Researcher: What surface of the target, bacterial 50S ribosomal protein L17, does this nanobody cover?

Modeller: A mostly helical patch with adjoining loops, where hydrophobic side chains lie among arginines and a few acidic residues. The structures and effects here all come from prediction, with no binding measurements behind them.

Researcher: The target sequence is: MRHRKKRHLRGGRDRRRHELRALVTALVLYEKIETTAARARLARAKAERLITRAKKLDLAARRAILRDLPRQATRKIFEVLAPRYQTRPGGYVRIAHAGHFKDGTKKVLLELIQ

The starting nanobody is: QVQLQESGGGLVQAGGSLRLSCTASGRTFNKYVMGWFRQAPGKEREFVATVLPVFGTTDYADSVKGRFTISRDNAKNTVYLQMNSLKPEDTAVYYCAAVLVYKANPRYNFDYWGQGTQVTVSS

In silico complex, binder last:
């Protein structure tokens, strides 16, 4: 049935969205995490968009970011990160080479700038 | 850029309660950390409580935790201090304060201050 084919195809996008949400959440809460280069680029792009949006400090931004992130991470974005970066035009996240994971995959450090 | 006016001070017996209000005029109340400070005669002004915008996270001096509650109503541009279980040691002039959230060091770097309201707690 067409409905089942749609769900099968959407399942992959929903899983990837969940994984990206978890990675951005960890970056916000811990500010320094290790991941693969591909995941780091996606998480940086998302985190920077969310932080820039939060710098408006309004209810519309709060609602929008709560759709993407859990409450604890969203609160930190508004109460810690948005104030920290108010005068910075962008570039809140950096990526650096960090060797390899045990399976040989390239490891990068994903980090909020202080 | 914001003007602050406190109200609700007065004389109250020990163990009693009092609610202070502070109305802010000006734009962008939602961008301010709001706070309460107090100063007793012959003492330095001391931190009492703060409340952040957007998520409303609060902080309190240890001497008032569990007895005082700070809150804000963004629709009315007003911050409140509910003071319960009052002690003679709480006697002071209470000041409302505000600072832009990105400039906040809430314990000692507030930019805007009200004129103060007297609270006197009798034995």
């Amino acid at each position: 049935m067409r409905h089942r084919k749609k769900r099968h195809l959407r399942g992959g996008r929903d899983r990837r969205r969940h994984e990206l949400r978890a990675l951005v959440t960890a970056l916000v809460l811990y500010e320094k995490i290790e991941t693969t280069a591909a995941r780091a680029r996606l998480a940086r792009a998302k985190a920077e968009r969310l932080i820039t949006r939060a710098k408006k400090l309004d209810l519309a931004a709060r609602r929008a970011i709560l759709r993407d992130l859990p409450r604890q991470a969203t609160r930190k974005i508004f109460e810690v990160l948005a104030p920290r970066y108010q005068t910075r035009p962008g570039g809140y996240v950096r990526i650096a080479h960090a060797g390899h994971f045990k399976d040989g995959t390239k490891k990068v450090l994903l980090e909020l700038i202080q | 850029q914001v003007q602050l006016q406190e109200s609700g001070g007065g004389l109250v017996q020990a163990g009693g309660s009092l609610r202070l209000s502070c109305t802010a005029s000006g734009r962008t109340f939602n961008k301010y950390v709001m706070g309460w400070f107090r100063q007793a005669p012959g003492k330095e002004r001391e931190f009492v409580a703060t409340v952040l915008p957007v998520f409303g996270t609060t902080d309190y001096a240890d001497s008032v935790k569990g007895r005082f509650t700070i809150s804000r109503d963004n629709a009315k541009n007003t911050v409140y201090l509910q003071m319960n279980s009052l002690k003679p040691e709480d006697t002071a002039v209470y000041y409302c304060a505000a600072v832009l959230v990105y400039k906040a060091n809430p314990r000692y770097n507030f930019d805007y201050w009200g004129q103060g309201t007297q609270v006197t707690v009798s034995s």

Numbering is sequential along each chain rather than by an antibody scheme. Where do the contacts begin?

Modeller: In CDR2, Val54 and Phe55 lie against target residues including Arg62 and Phe78, while Leu52 and Thr57 meet target Glu79. In CDR1, Asn30 and Lys31 reach target Leu57. In CDR3, Val101 and Tyr102 cover target Pro83. Each mutant is built on, and compared with, the best design so far, the baseline.

Researcher: Does Asn105→Thr + Tyr108→Gly strengthen or weaken the predicted complex?

Modeller: It does neither, so the baseline stays. Neither CDR3 position makes steady contact with the target before or after, which probably explains why even losing a whole aromatic ring matters little.

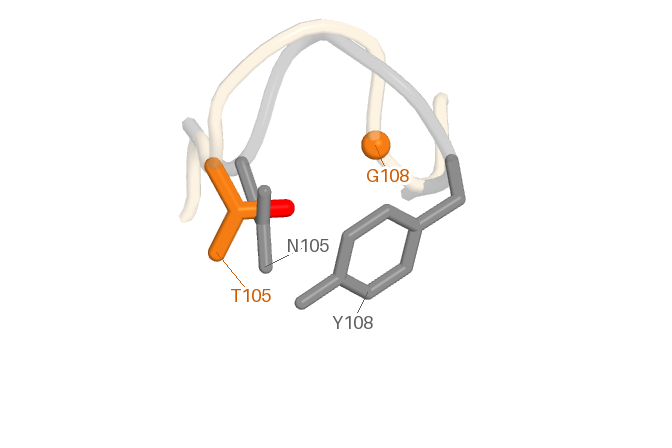
Asn105→Thr + Tyr108→Gly, with old side chains gray and new ones orange; target residues, blue in these close-ups, are too distant to appear. Throughout, dashed lines are the polar contacts of just the one model drawn; the description keeps to bonds found in a majority of the models.

Researcher: Is Val54→Gln + Thr57→Arg worse at binding than the baseline?

Modeller: Yes, it is predicted to be far worse, with no reliable placement on the target. Val54 normally nestles against target Leu57, Arg62 and Phe78, and Thr57 hydrogen-bonds to target Glu79. A polar glutamine may suit that hydrophobic spot poorly, and arginine may be too long to replace threonine despite its complementary charge.

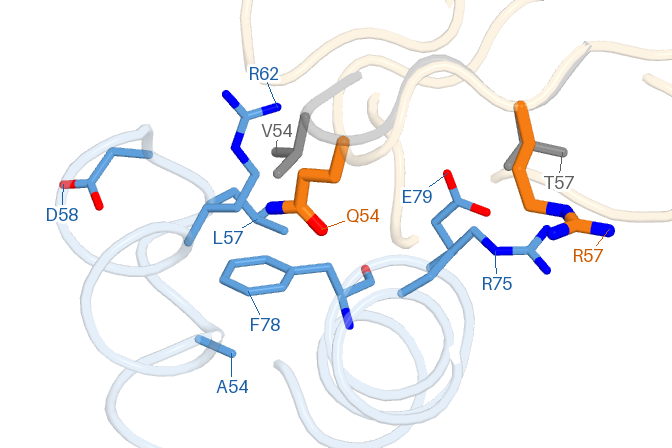
Val54→Gln + Thr57→Arg overlaid on the baseline pose, near target Leu57, Arg62, Phe78 and Glu79.

Researcher: Is Thr57→Ser + Tyr102→Trp an improvement?

Modeller: Yes, a predicted improvement, and it becomes the baseline. Ser57 keeps the side-chain and backbone hydrogen bonds to target Glu79, and Trp102 rests on target Pro83 and Gln86 as tyrosine did. The larger ring may cover them better, but these unchanged contacts don't explain the gain.

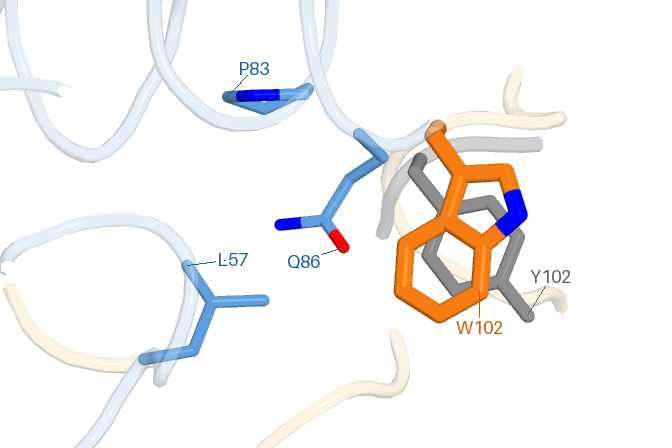
Tyr102→Trp beside target Leu57, Pro83 and Gln86.

Researcher: Does Asn30→Asp + Phe55→Asp strengthen or weaken the complex?

Modeller: It weakens it greatly in the prediction, leaving no credible pose. Asn30 hydrogen-bonds to the backbone of target Leu57, and Phe55 fits among target Arg62, Leu66, Arg71, Thr74, Arg75 and Glu79. Those arginines might seem to invite aspartate, but their stems offer nonpolar surface that a short, charged group probably covers poorly.

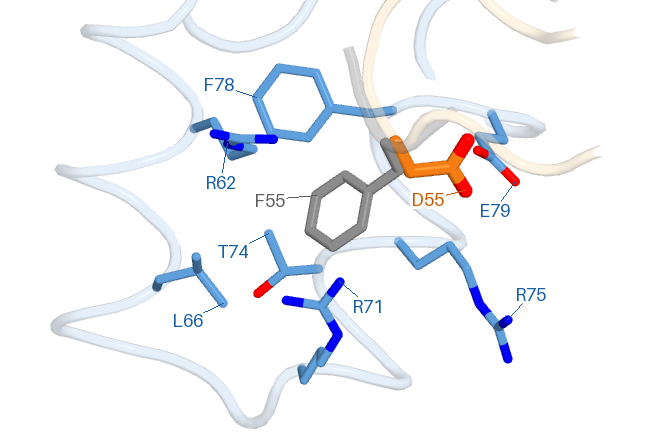
Phe55→Asp overlaid on the baseline pose, among target Arg62, Leu66, Arg71, Arg75 and Glu79.

Researcher: Is Phe55→Ser + Gly56→Tyr worse than the baseline?

Modeller: Yes, much worse by prediction, and the model cannot settle on a pose. Serine would leave much of the Phe55 site empty. Gly56 only grazes target Glu79, but a tyrosine there could crowd the interface or distort CDR2. Either mutation could be responsible.

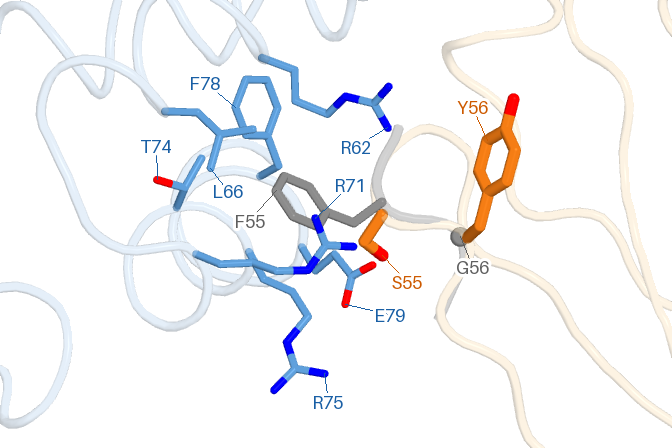
Phe55→Ser + Gly56→Tyr overlaid on the baseline pose, near target Arg62, Arg75, Phe78 and Glu79.

Researcher: Does Val101→Phe + Trp102→Ile improve on the baseline?

Modeller: No, it is a predicted step backward. Phe101 adds target Leu57 and Glu79 to valine's contact with Pro83. However, Ile102 keeps only target Gln86, giving up Pro83, and binder Lys31 loses target Leu57. Aromatic rings pack well against proline, so losing the one at 102 may outweigh the additions.

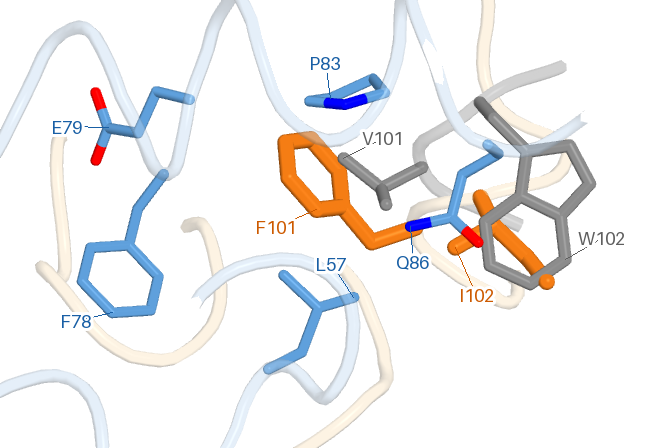
Val101→Phe + Trp102→Ile beside target Leu57, Glu79, Pro83 and Gln86.

Researcher: What does Phe55→Leu + Ser57→Arg do to the strength of the complex?

Modeller: It is expected to weaken it sharply, and no dependable pose emerges. Leucine stays hydrophobic, though its branched shape may fit the Phe55 site poorly. Arginine again displaces the small hydroxyl that bonds to target Glu79, and could be repelled by target Arg75, so leucine need not be the cause.

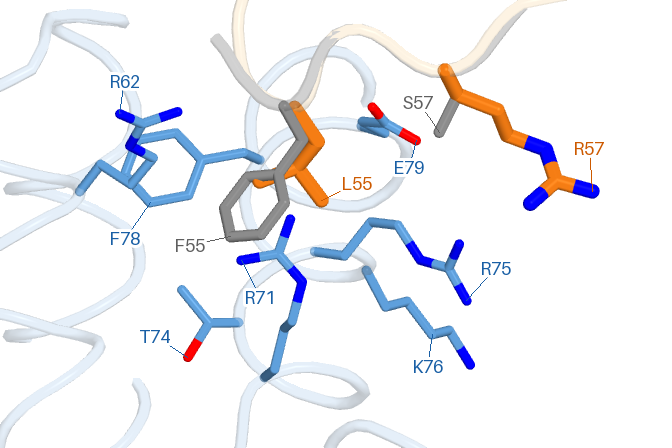
Phe55→Leu + Ser57→Arg overlaid on the baseline pose, near target Arg62, Arg75, Lys76 and Glu79.

Researcher: Does Pro53→His + Phe55→Trp bind worse than the baseline?

Modeller: Yes, far worse as modelled, with its position on the target uncertain. Pro53 only brushes target Glu79, so histidine might act through the shape of the loop. Tryptophan may be too broad for the space that Phe55 occupies between the target's arginines.

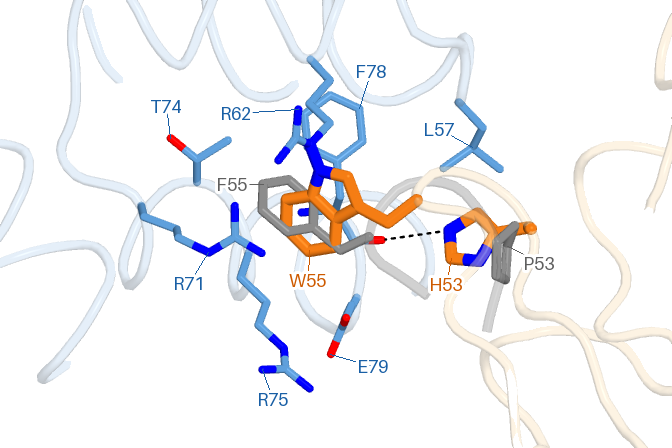
Pro53→His + Phe55→Trp with target Leu57, Arg62, Arg71, Arg75 and Glu79.

Researcher: Is Leu52→Arg + Phe55→Met an improvement?

Modeller: Yes, it is predicted to bind better, and both mutations carry forward. Arg52 lies against target Glu79 as leucine did and adds a hydrogen bond to its backbone. Met55 gives up target Leu66 but picks up Phe78, keeping the other contacts, while binder Ser57 gains a hydrogen bond to target Arg75. Flexible methionine may thread between the arginine stems more easily, and a positive charge suits a glutamate neighbour, but the credit can't be divided.

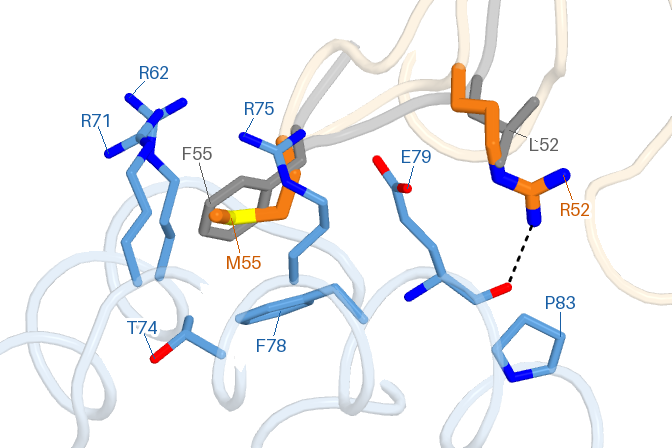
Leu52→Arg + Phe55→Met with target Arg62, Arg75, Phe78 and Glu79.

Researcher: Does Arg52→His + Val101→Leu strengthen or weaken the complex?

Modeller: It weakens it considerably in the model. His52 still touches target Glu79 but loses the bond to its backbone, while Leu101 reaches Glu79 as well as target Pro83. The nanobody shifts, and its Val54 loses the backbone hydrogen bond to target Arg62. The extra bulk at 101 may push it out of register.

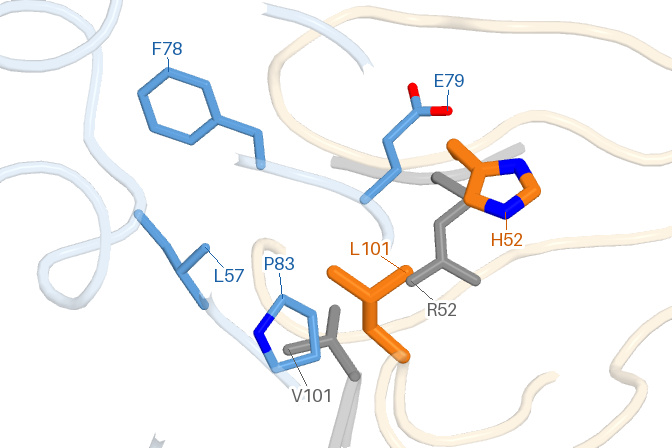
Arg52→His + Val101→Leu near target Leu57, Phe78, Glu79 and Pro83.

Researcher: Is Pro53→His + Val54→Ser worse than the baseline?

Modeller: Yes, predicted binding is far poorer, with no trustworthy pose. Serine removes the hydrophobic branch that Val54 sets against target Leu57 and Phe78. That echoes the polar Gln54, although His53 has also appeared in a poor mutant before and could share the blame.

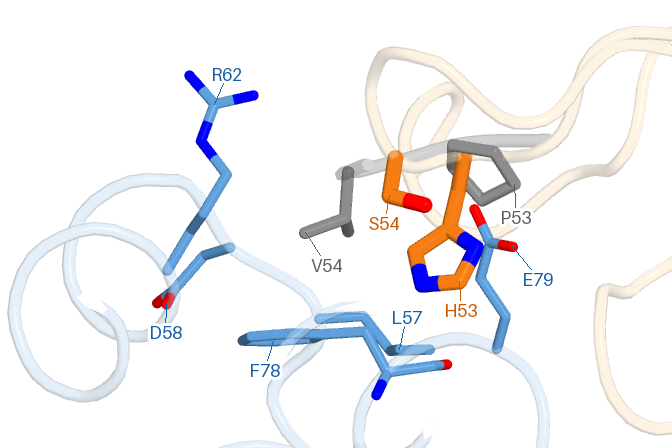
Pro53→His + Val54→Ser overlaid on the baseline pose, near target Leu57, Arg62, Phe78 and Glu79.

Researcher: Does Asn30→Leu + Pro53→Leu improve on the baseline?

Modeller: Yes, the prediction improves, making this the new baseline. Leu30 trades asparagine's hydrogen bond to the target backbone for packing against target Asp58 and Leu59. Leu53 has no steady contact, and binder Trp102 now also reaches target Leu57. The added nonpolar contact plausibly outweighs two apparent costs: Arg52 loses its bond to the backbone of target Glu79, and framework Arg72 comes near the like-charged target Arg62.

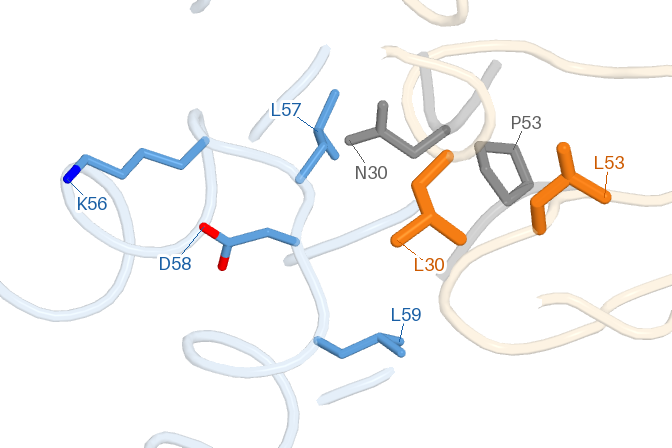
Asn30→Leu + Pro53→Leu beside target Lys56, Leu57, Asp58 and Leu59.

Researcher: Does Leu30→Ile + Gly56→Thr make the complex stronger or weaker?

Modeller: Much weaker, the model predicts, and it finds no convincing pose. Isoleucine branches closer to the backbone than leucine, which could disturb the fit to target Asp58 and Leu59. Gly56 just skims target Arg75 and Glu79, and may leave too little room or backbone freedom for threonine.

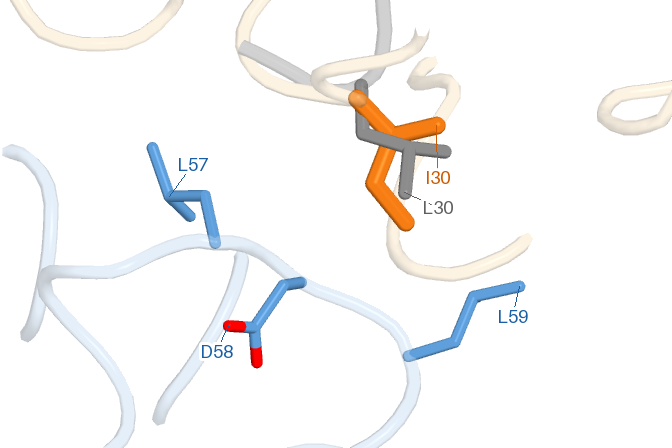
Leu30→Ile overlaid on the baseline pose, beside target Leu57, Asp58 and Leu59.

Researcher: Is Leu30→Tyr + Gly56→His worse at binding?

Modeller: Yes, far worse in the prediction. Tyr30 keeps target Leu59 but loses Asp58. His56 makes only a glancing contact with target Arg75, and neighbouring binder Ser57 loses its backbone hydrogen bond to target Glu79. That suggests a side chain at 56 disturbs the loop, consistent with the tyrosine and threonine mutants.

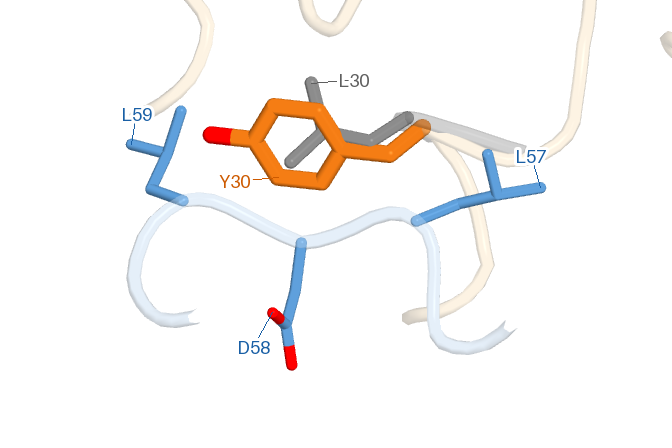
Leu30→Tyr beside target Leu57, Asp58 and Leu59.

Researcher: Is Met55→Phe + Trp102→Tyr an improvement?

Modeller: No, restoring these starting residues is a large predicted step backward. Phe55 regains target Leu66 but loses Phe78, Glu79 and the backbone hydrogen bond to Arg75 that Met55 makes in this baseline. Tyr102 holds target Pro83 and Gln86 but misses Leu57. Binder Leu30 also loses target Asp58, and binder Ser57 its bond to target Arg75, suggesting a looser fit throughout.

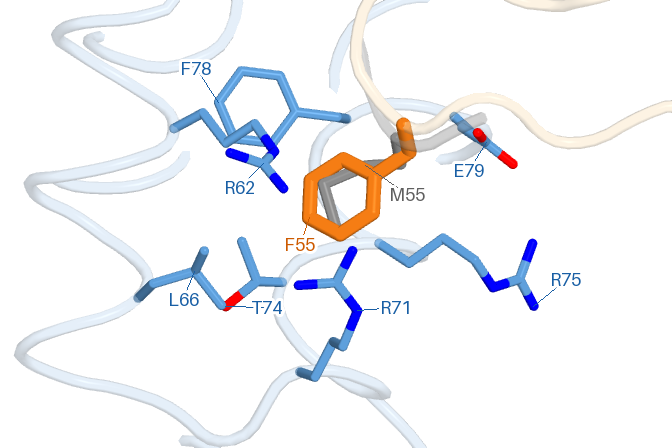
Met55→Phe among target Arg62, Leu66, Arg75, Phe78 and Glu79.

Researcher: Does Leu30→Ser + Met55→Phe strengthen or weaken the complex?

Modeller: It is predicted to weaken it severely, with no pose the model trusts. Serine is probably too small to replace leucine against target Asp58 and Leu59. Phenylalanine served in the earlier designs, but may not reproduce methionine's fit around target Arg75 and Phe78 in this one.

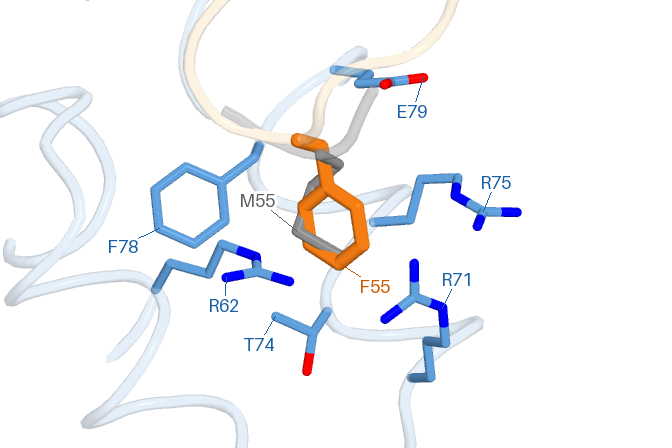
Met55→Phe with target Arg62, Arg71, Thr74, Arg75 and Phe78.

Researcher: Is Arg52→Met + Met55→Phe worse than the baseline?

Modeller: Yes, it is computed to be far worse, again without a reliable pose. Met52 removes the positive charge beside target Glu79, and Phe55 puts a rigid ring in place of a flexible chain. Every return to Phe55 fares badly, which points toward methionine, though a second mutation accompanies it each time.

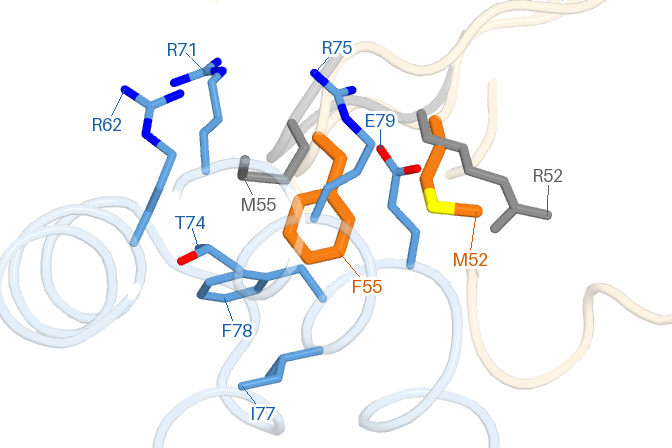
Arg52→Met + Met55→Phe overlaid on the baseline pose, near target Arg62, Arg75, Phe78 and Glu79.

Researcher: Which design comes out best overall?

Modeller: The one carrying Asn30→Leu + Leu52→Arg + Pro53→Leu + Phe55→Met + Thr57→Ser + Tyr102→Trp. It is predicted to bind far better than the start, with a confidently modelled interface.

Its sequence is: QVQLQESGGGLVQAGGSLRLSCTASGRTFLKYVMGWFRQAPGKEREFVATVRLVMGSTDYADSVKGRFTISRDNAKNTVYLQMNSLKPEDTAVYYCAAVLVWKANPRYNFDYWGQGTQVTVSS

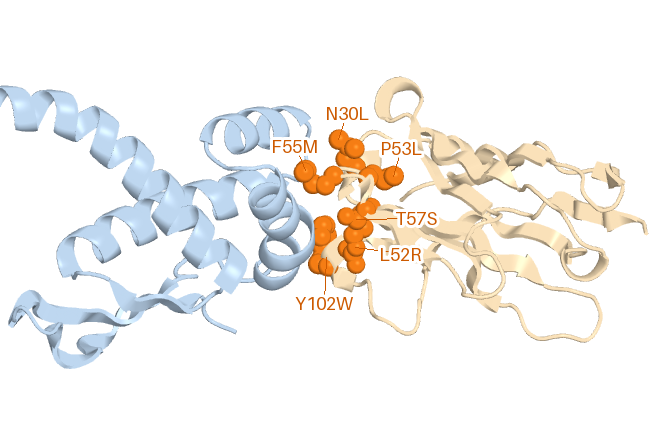
The whole final complex, with the target pale blue, the binder pale orange and side chains that differ from the start as orange spheres.

Researcher: So what does this target want from a binder?

Modeller: The predictions favor a closely fitted CDR2 at the centre. That means hydrophobic Val54 against target Leu57 and Phe78, with its backbone bonded to target Arg62, and flexible Met55 among the target's arginine stems. They favor glycine at binder position 56, a small hydroxyl at 57 to bond with target Arg75 and Glu79, and arginine at 52 alongside that glutamate.

At the edges, they favor Leu30 against target Asp58 and Leu59, Lys31 against target Leu57, and compact Val101 with broad, aromatic Trp102 over target Leu57 and Pro83.

On the binder, they argue against polar residues at 54 or 55, histidine at 53, any of the tested side chains at 56, arginine at 57 and extra bulk at 101. Because the mutations come in pairs, each preference is an inference. Overall, the predictions favor covering this charged target's nonpolar surfaces while preserving the hydrogen bonds around CDR2.